The starting design is an antibody Fv against an EIIA 2 family protein of the phosphoenolpyruvate-dependent sugar phosphotransferase system of Gammaproteobacteria. All structures and outcomes here are computed predictions, untested by experiment.

Target: MAALPVDRSEVLTYIGNEMLAKGVVHDTWPQALIAREAEFPTGIMLEQHAIAIPHCEAIHAKSSAIYLLRPTNKVHFQQADDDNDVAVSLVIALIVENPQQQLKLLRCLFGKLQQPDIVETLITLPETQLKEYFTKYVLDSDE

Starting design: VH: QVQLVQSGAEVKKPGASVKVSCKASGYEWYMVPIHWVRQAPGQGLEWMGYIFMLAGSTKYNEKFKGKATMTSDTSASTAYMELSSLRSDDTAVYYCARPKSGRKPLAYWGQGTTVTVSS VL: DIVMTQSPSTLSASVGDRVTITCKASQSVSSWLAWYQQKPGKAPKLLISDATTLQSGVPSRFSGSGSGTEFTLTISSLQPDDFATYFCQQYNSKPWTFGQGTKLEIK

Computed backbone of the complex, before any changes:
Amino acid sequence: MAALPVDRSEVLTYIGNEMLAKGVVHDTWPQALIAREAEFPTGIMLEQHAIAIPHCEAIHAKSSAIYLLRPTNKVHFQQADDDNDVAVSLVIALIVENPQQQLKLLRCLFGKLQQPDIVETLITLPETQLKEYFTKYVLDSDE
Amino acid sequence: QVQLVQSGAEVKKPGASVKVSCKASGYEWYMVPIHWVRQAPGQGLEWMGYIFMLAGSTKYNEKFKGKATMTSDTSASTAYMELSSLRSDDTAVYYCARPKSGRKPLAYWGQGTTVTVSS
Amino acid sequence: DIVMTQSPSTLSASVGDRVTITCKASQSVSSWLAWYQQKPGKAPKLLISDATTLQSGVPSRFSGSGSGTEFTLTISSLQPDDFATYFCQQYNSKPWTFGQGTKLEIK
């Protein structure tokens, strides 16, 4: 999960190439991700950290996946709820085959990510433990 | 397609409170803020603030802090605005509205909710 | 707060006339300026975004120009449907602010 890219465009391009290589998206997805982020920014300032949740239309997905990227240096994304930029510590890219499932996932993510301890753990946890932790403590729905 | 449907007109006495609802539907309703705009009788438009329903985050025009409280119920795709300690000069039409996308002006408007405050 | 001042406050005109409404900002708003049309009992309708961009479904007789502190809405040949109140609005800085409105009336 080591971050290689240094700005938003490089982060999104890197994620696009990784998801293409894993076979979870159509070849239209990387450009659609970039275009969608420009039109509907996903940067969000939480209590102690900022995150971004880039995603695009389900038509570009082959299968569902979530990609976590922790940039070495914070990366600026535009805020979803304001016209400022935020320095993002964690990027959570979503690939979802079903629009109804996407909203449910976003609600679940935002419910859990309001908890500062969860976000801090996602930023600091050793990479080998990150997938299990995210699945158990972030994706588990308890609305 | 994109719709914002508001609750019906309210008649209230001074000192009461009122809660106006705005149900959102259509493309990416959860990824843009829902704004509130007021228009007193015979007057212009005043931006009150917004709520980003997914995160529950708000930004208020300073003029309306303490008067207005914006909340949401994302599972019902509904934004709320509550006005407290109503006075006669709170009589107005209250609109919810949203941009088409990102940093854009208000492309979609609810039908408006008339709040009348009379003794 | 950025104050948006429209002129004139009321404009009387006939069908077929060319009309111009001016909006002046108390400080630069770059190109982040919108124009709205409002008819009695109805919500505002967005006509123009980013000072000059005509919204889908808005007749081509409407145009916007300007940047910085001065902006103009022009209706090249006035139609009966165009009698309404017009508002400018800046979205450069919070709080977002509207002009006081220009009522366009039949002469």

Numbering is sequential along each chain. Binder residues are marked VH or VL, and unmarked residues are the target's.

VH Tyr27, Glu28, Val32 and Ser101 gather around the target's Phe40. VH Trp29, Tyr30, Leu54 and Ala55 lie along the target helix bearing Leu103, Leu106 and Phe110. An acidic loop, Asp81 to Asp83, meets VH Pro33, Tyr50, Phe52, Ser57 and Arg103, along with VL Lys94. Each mutant is compared with its parent, the best design so far.

## Mutant 1

VH p.Val32Tyr/p.Leu54Tyr enlarges side chains that rest on Phe40 and Phe110, respectively. The predicted outcome is a steep decline in binding. The mutant cannot be placed reliably on the target; crowding at either site is a possible cause.

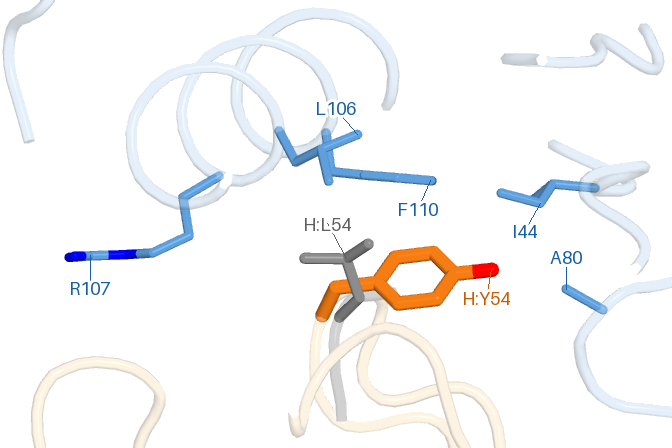
VH p.Leu54Tyr overlaid on the parent's pose near Ile44 and Phe110, with the old side chain gray, the new one orange and target residues blue. Only one of the repeated predictions is pictured each time, with dashes for its possible hydrogen bonds; the text follows the consensus of the predictions, so the two can differ.

## Mutant 2

VH Tyr30 hydrogen-bonds to Gln102 and lies against Leu103 and Leu106. When VH p.Tyr30Thr is introduced, predicted binding falls sharply. The pose becomes uncertain, and threonine is probably too short to cover the leucines.

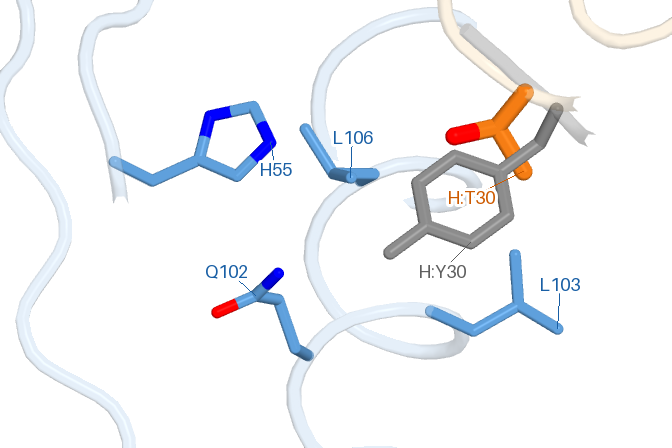
VH p.Tyr30Thr near Gln102, Leu103 and Leu106.

## Mutant 3

VL p.Lys94Tyr replaces a lysine salt-bridged to Asp82 and Asp83. In brief, the prediction is much worse. No dependable pose emerges, but the acidic loop likely needs a positive partner here.

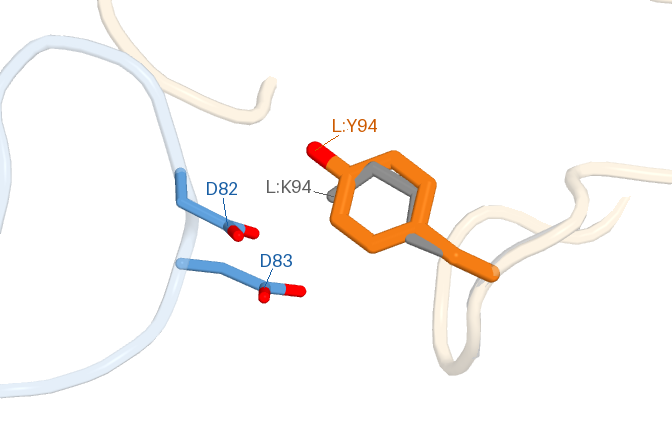
VL p.Lys94Tyr overlaid on the parent's pose beside Asp82 and Asp83.

## Mutant 4

VH p.Ser101Tyr puts a large ring where serine sits against Glu39 and Phe40. Modelling suggests poorer binding. The new contacts are uncertain, though the ring may simply lack room.

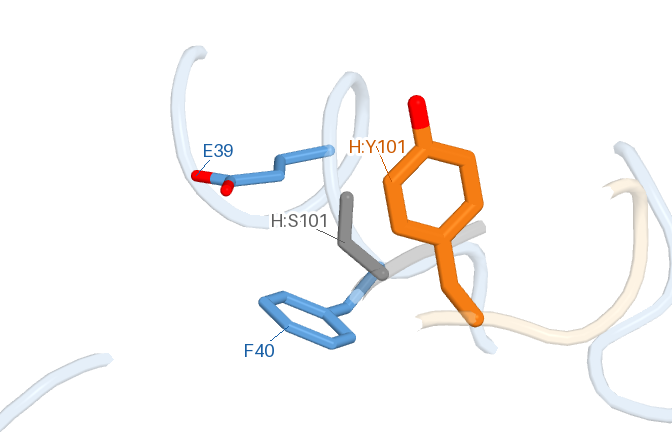
VH p.Ser101Tyr beside Glu39 and Phe40.

## Mutant 5

VH p.Ser57Thr/p.Ser101Pro/p.Arg103Met alters, in order, a hydrogen-bond partner of Asp81, the serine against Glu39 and Phe40, and a contact with Asp83. Predicted call: greatly reduces binding. With no trustworthy pose, this mutant alone cannot show which change is responsible.

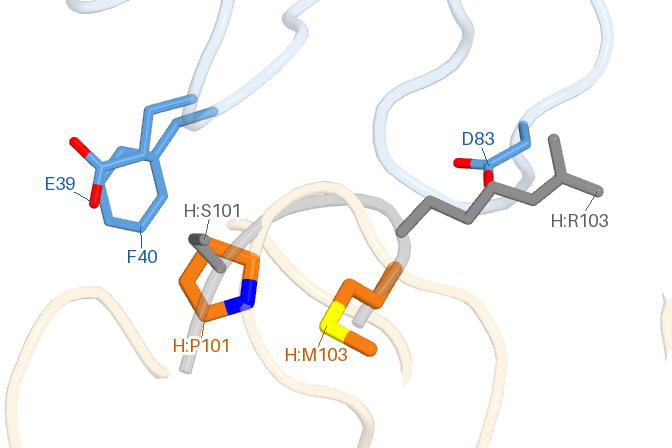
VH p.Ser101Pro/p.Arg103Met with Glu39, Phe40 and Asp83.

## Mutant 6

VH Pro33 rests on Asp81, and VH Lys100 grazes Phe40. Given VH p.Pro33Asn/p.Lys100Phe, the mutant is expected to far surpass the parent in binding, and it becomes the new parent.

Both new side chains only skim the target, so their own contacts do not explain the gain. Elsewhere, VH Tyr27 gains a hydrogen bond to Glu39, as does VH Tyr30 to Arg36, suggesting that the first VH loop settles differently.

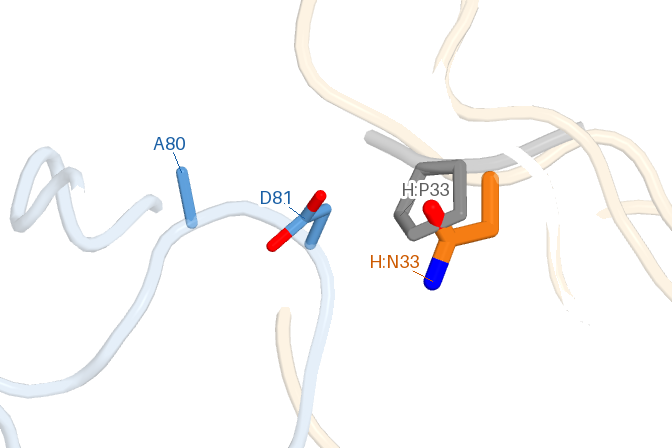
VH p.Pro33Asn near Ala80 and Asp81.

## Mutant 7

VH p.Gly102His adds a side chain where glycine makes a backbone-to-backbone hydrogen bond with Glu39. The predicted outcome is a large improvement in binding, and the change is carried forward.

Histidine keeps that bond, lies against Pro41 and hydrogen-bonds to the Asp82 backbone. VH Asn33 also gains a bond to the Asp81 backbone. The ring appears to fill unused space, bridging the Phe40 region and the acidic loop.

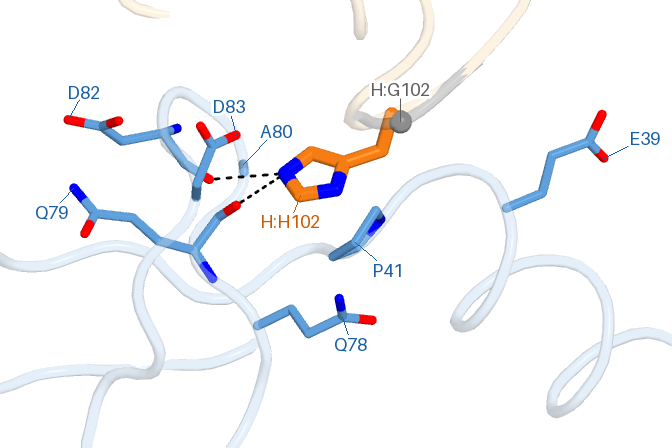
VH p.Gly102His among Glu39, Pro41, Gln79 and Asp82.

## Mutant 8

VH Phe52 lies against Ala80 and Asp81. When VH p.Phe52His is introduced, predicted binding holds about steady, and the parent stays. Histidine touches the same residues, so either flat ring seems to serve.

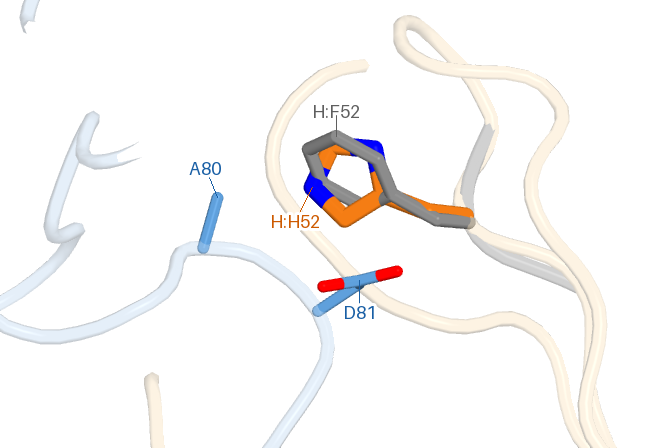
VH p.Phe52His beside Ala80 and Asp81.

## Mutant 9

VH p.Tyr30Arg/p.Val32Ser replaces the tyrosine that covers Leu103 and Leu106 and now bonds to Arg36, plus the valine on Phe40. Summed up, the prediction is far worse.

Arginine retains only the Leu103 contact, and serine scarcely reaches Phe40. Lost nonpolar packing is the likely cost, though the share of each change is unknown.

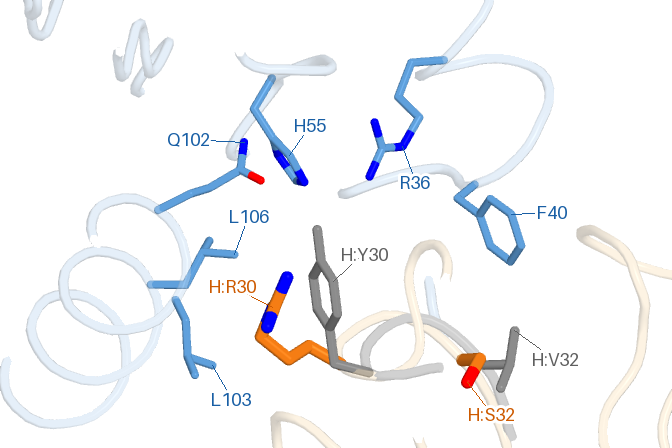
VH p.Tyr30Arg/p.Val32Ser with Arg36, Phe40, Leu103 and Leu106.

## Mutant 10

VH p.Ser101Gly removes the small side chain against Glu39 and Phe40. The computed result points to weaker binding.

Glycine hardly meets either residue, and the hydrogen bonds from VH Tyr27 to Glu39 and VH Tyr30 to Arg36 disappear. Since tyrosine also fares poorly, the site seems to need a small side chain that fills the gap without crowding it.

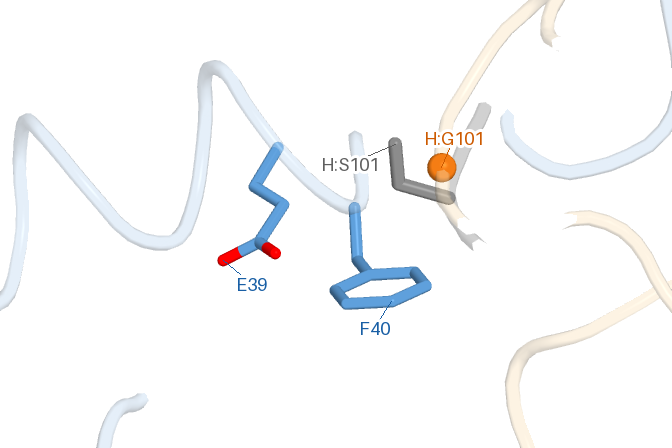
VH p.Ser101Gly beside Glu39 and Phe40.

## Mutant 11

VH p.Tyr27Ile/p.Ser57Arg/p.Arg103Asn replaces a tyrosine that bonds to Glu39 and leans on Phe40, a serine bonded to Asp81, and an arginine now salt-bridged to Asp83. Predicted call: reduces binding.

VH Arg57 forms a salt bridge with Asp81 and bonds to the Met45 backbone. However, VH Ile27 keeps only Phe40, and VH Asn103 merely brushes Gln78 and Asp83. The losses apparently outweigh the gains.

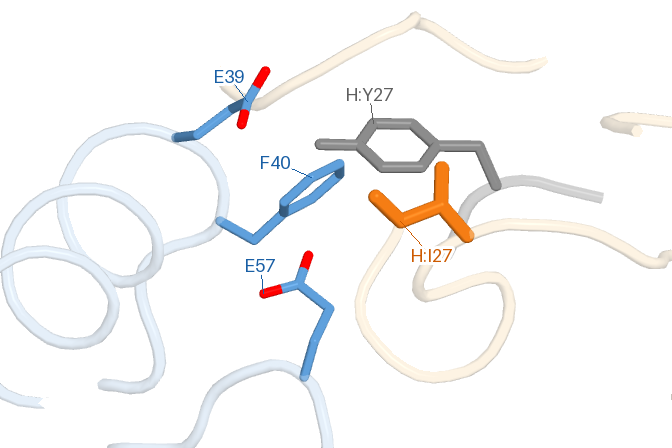
VH p.Tyr27Ile near Glu39, Phe40 and Glu57.

## Mutant 12

VH Glu28 touches Phe40 and forms a salt bridge with Arg36, while lying near the like-charged Glu57. VH Ala55 touches Phe110, and VH Phe100 skims Glu39 and Phe40. Given VH p.Glu28Ala/p.Ala55Leu/p.Phe100Lys, the mutant is expected to bind better than the parent, and it takes over that role.

VH Ala28 keeps the Phe40 contact, VH Leu55 reaches Ile44 as well as Phe110, and the restored VH Lys100 stays marginal. Relief of charge repulsion and fuller nonpolar packing may both help, although neither is tested alone. VH Asn33 loses its bond to Asp81.

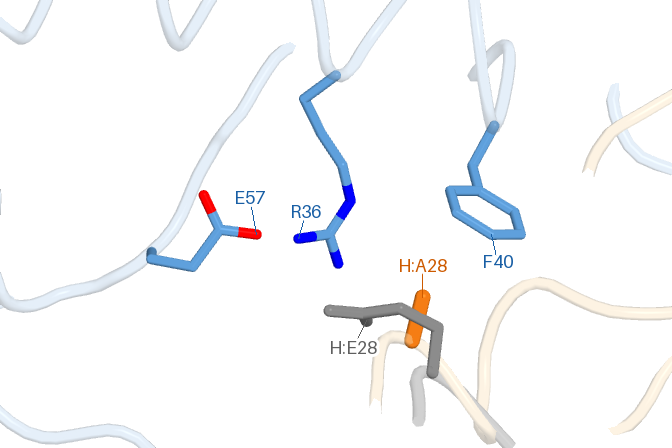
VH p.Glu28Ala with Arg36, Phe40 and Glu57.

## Mutant 13

VH p.Ser57Thr/p.Arg103Met changes the serine bonded to Asp81 and the arginine paired with Asp83. The predicted outcome is essentially unchanged binding, so the parent is kept.

Threonine preserves the hydrogen bond, and methionine lies against Asp82 and Asp83, perhaps offsetting the lost salt bridge. This casts suspicion on the proline in mutant 5, although the parents differ.

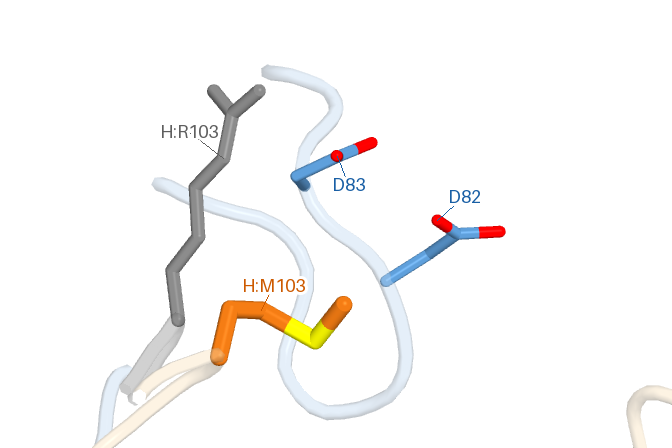
VH p.Arg103Met beside Asp82 and Asp83.

## Mutant 14

VH Arg103 pairs with Asp83, and VL Lys94 with Asp82 and Asp83. When VH p.Arg103Gly/VL p.Lys94Tyr is introduced, predicted binding declines.

Glycine makes no lasting contact, while tyrosine touches and hydrogen-bonds to Asp83. That neutral contact probably cannot replace the salt bridges, in line with mutant 3.

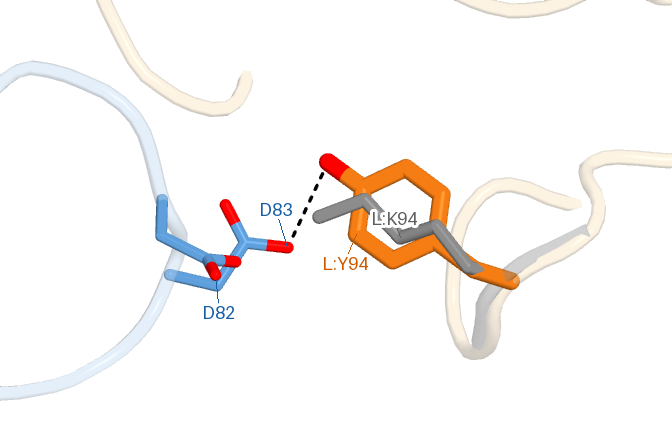
VL p.Lys94Tyr beside Asp82 and Asp83.

## Mutant 15

VH p.Lys59Gln/p.His102Met replaces a lysine salt-bridged to Asp82 and the histidine spanning Glu39, Pro41 and Asp82. In a word, the prediction is worse.

Glutamine barely reaches Asp82. Methionine keeps the Glu39 backbone bond and touches Pro41 and Asp82, but loses the hydrogen bond to the latter. Either loss of polar contact with Asp82 could account for the decline.

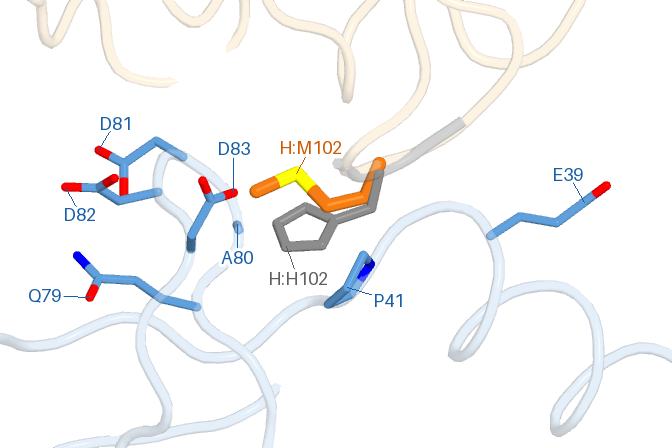
VH p.His102Met among Glu39, Pro41 and Asp82.

## Mutant 16

VH p.Val32Ile slightly lengthens the side chain against Phe40. Modelling suggests about the same binding, and the parent is retained. Isoleucine keeps the contact, and its extra carbon seems to add little.

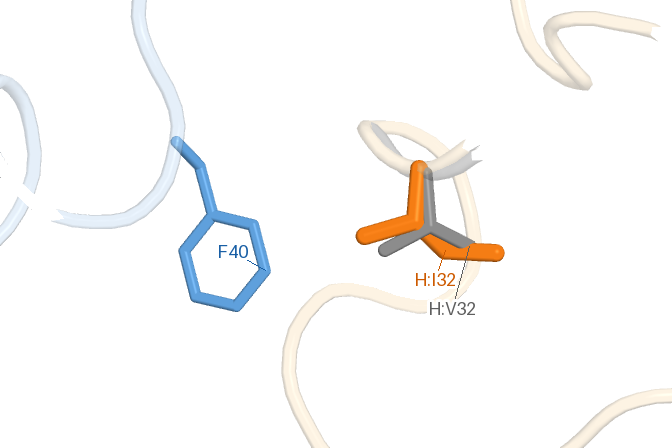
VH p.Val32Ile beside Phe40.

## Overall best

Mutant 12 ranks highest, with a confidently modelled interface and far better predicted binding than the start. Its net changes are VH p.Glu28Ala/p.Pro33Asn/p.Ala55Leu/p.Gly102His.

Final design: VH: QVQLVQSGAEVKKPGASVKVSCKASGYAWYMVNIHWVRQAPGQGLEWMGYIFMLLGSTKYNEKFKGKATMTSDTSASTAYMELSSLRSDDTAVYYCARPKSHRKPLAYWGQGTTVTVSS VL: DIVMTQSPSTLSASVGDRVTITCKASQSVSSWLAWYQQKPGKAPKLLISDATTLQSGVPSRFSGSGSGTEFTLTISSLQPDDFATYFCQQYNSKPWTFGQGTKLEIK

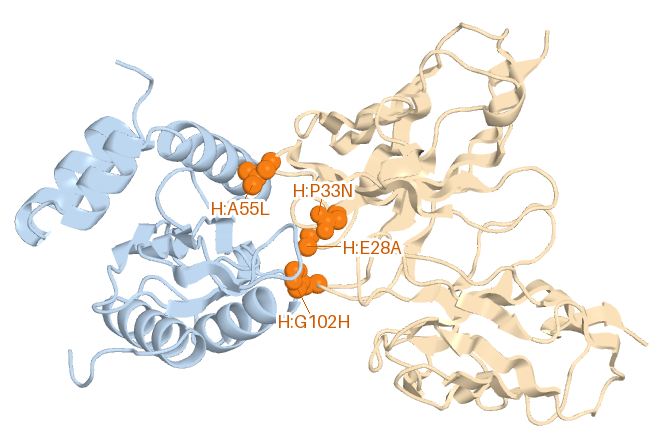
The final complex, with the target pale blue, the binder pale orange and side chains that differ from the start as orange spheres.

## What the target wants

Along the helix, the predictions favor broad nonpolar cover. Tyrosine at VH 30 supplies it for Leu103 and Leu106 while also hydrogen-bonding to nearby residues. In the best design, leucines at VH 54 and 55 cover Phe110.

Around Phe40, they favor serine at VH 101 and valine or isoleucine at VH 32. Tyrosine at VH 27 and alanine at VH 28 also appear helpful, as does asparagine at VH 33 near the acidic loop, but that evidence comes only from combined changes.

At the acidic loop, they favor positive charge and hydrogen-bond donors, most clearly lysine at VL 94 and histidine at VH 102, which bridges to Glu39 and Pro41. Lysine at VH 59 may contribute. There is latitude for histidine at VH 52, and for threonine at VH 57 together with methionine at VH 103.

The predictions argue against shortening VH Tyr30, making VH 101 bulky or reducing it to glycine, and removing the charge of VL Lys94. Proline at VH 101 is probably best avoided too.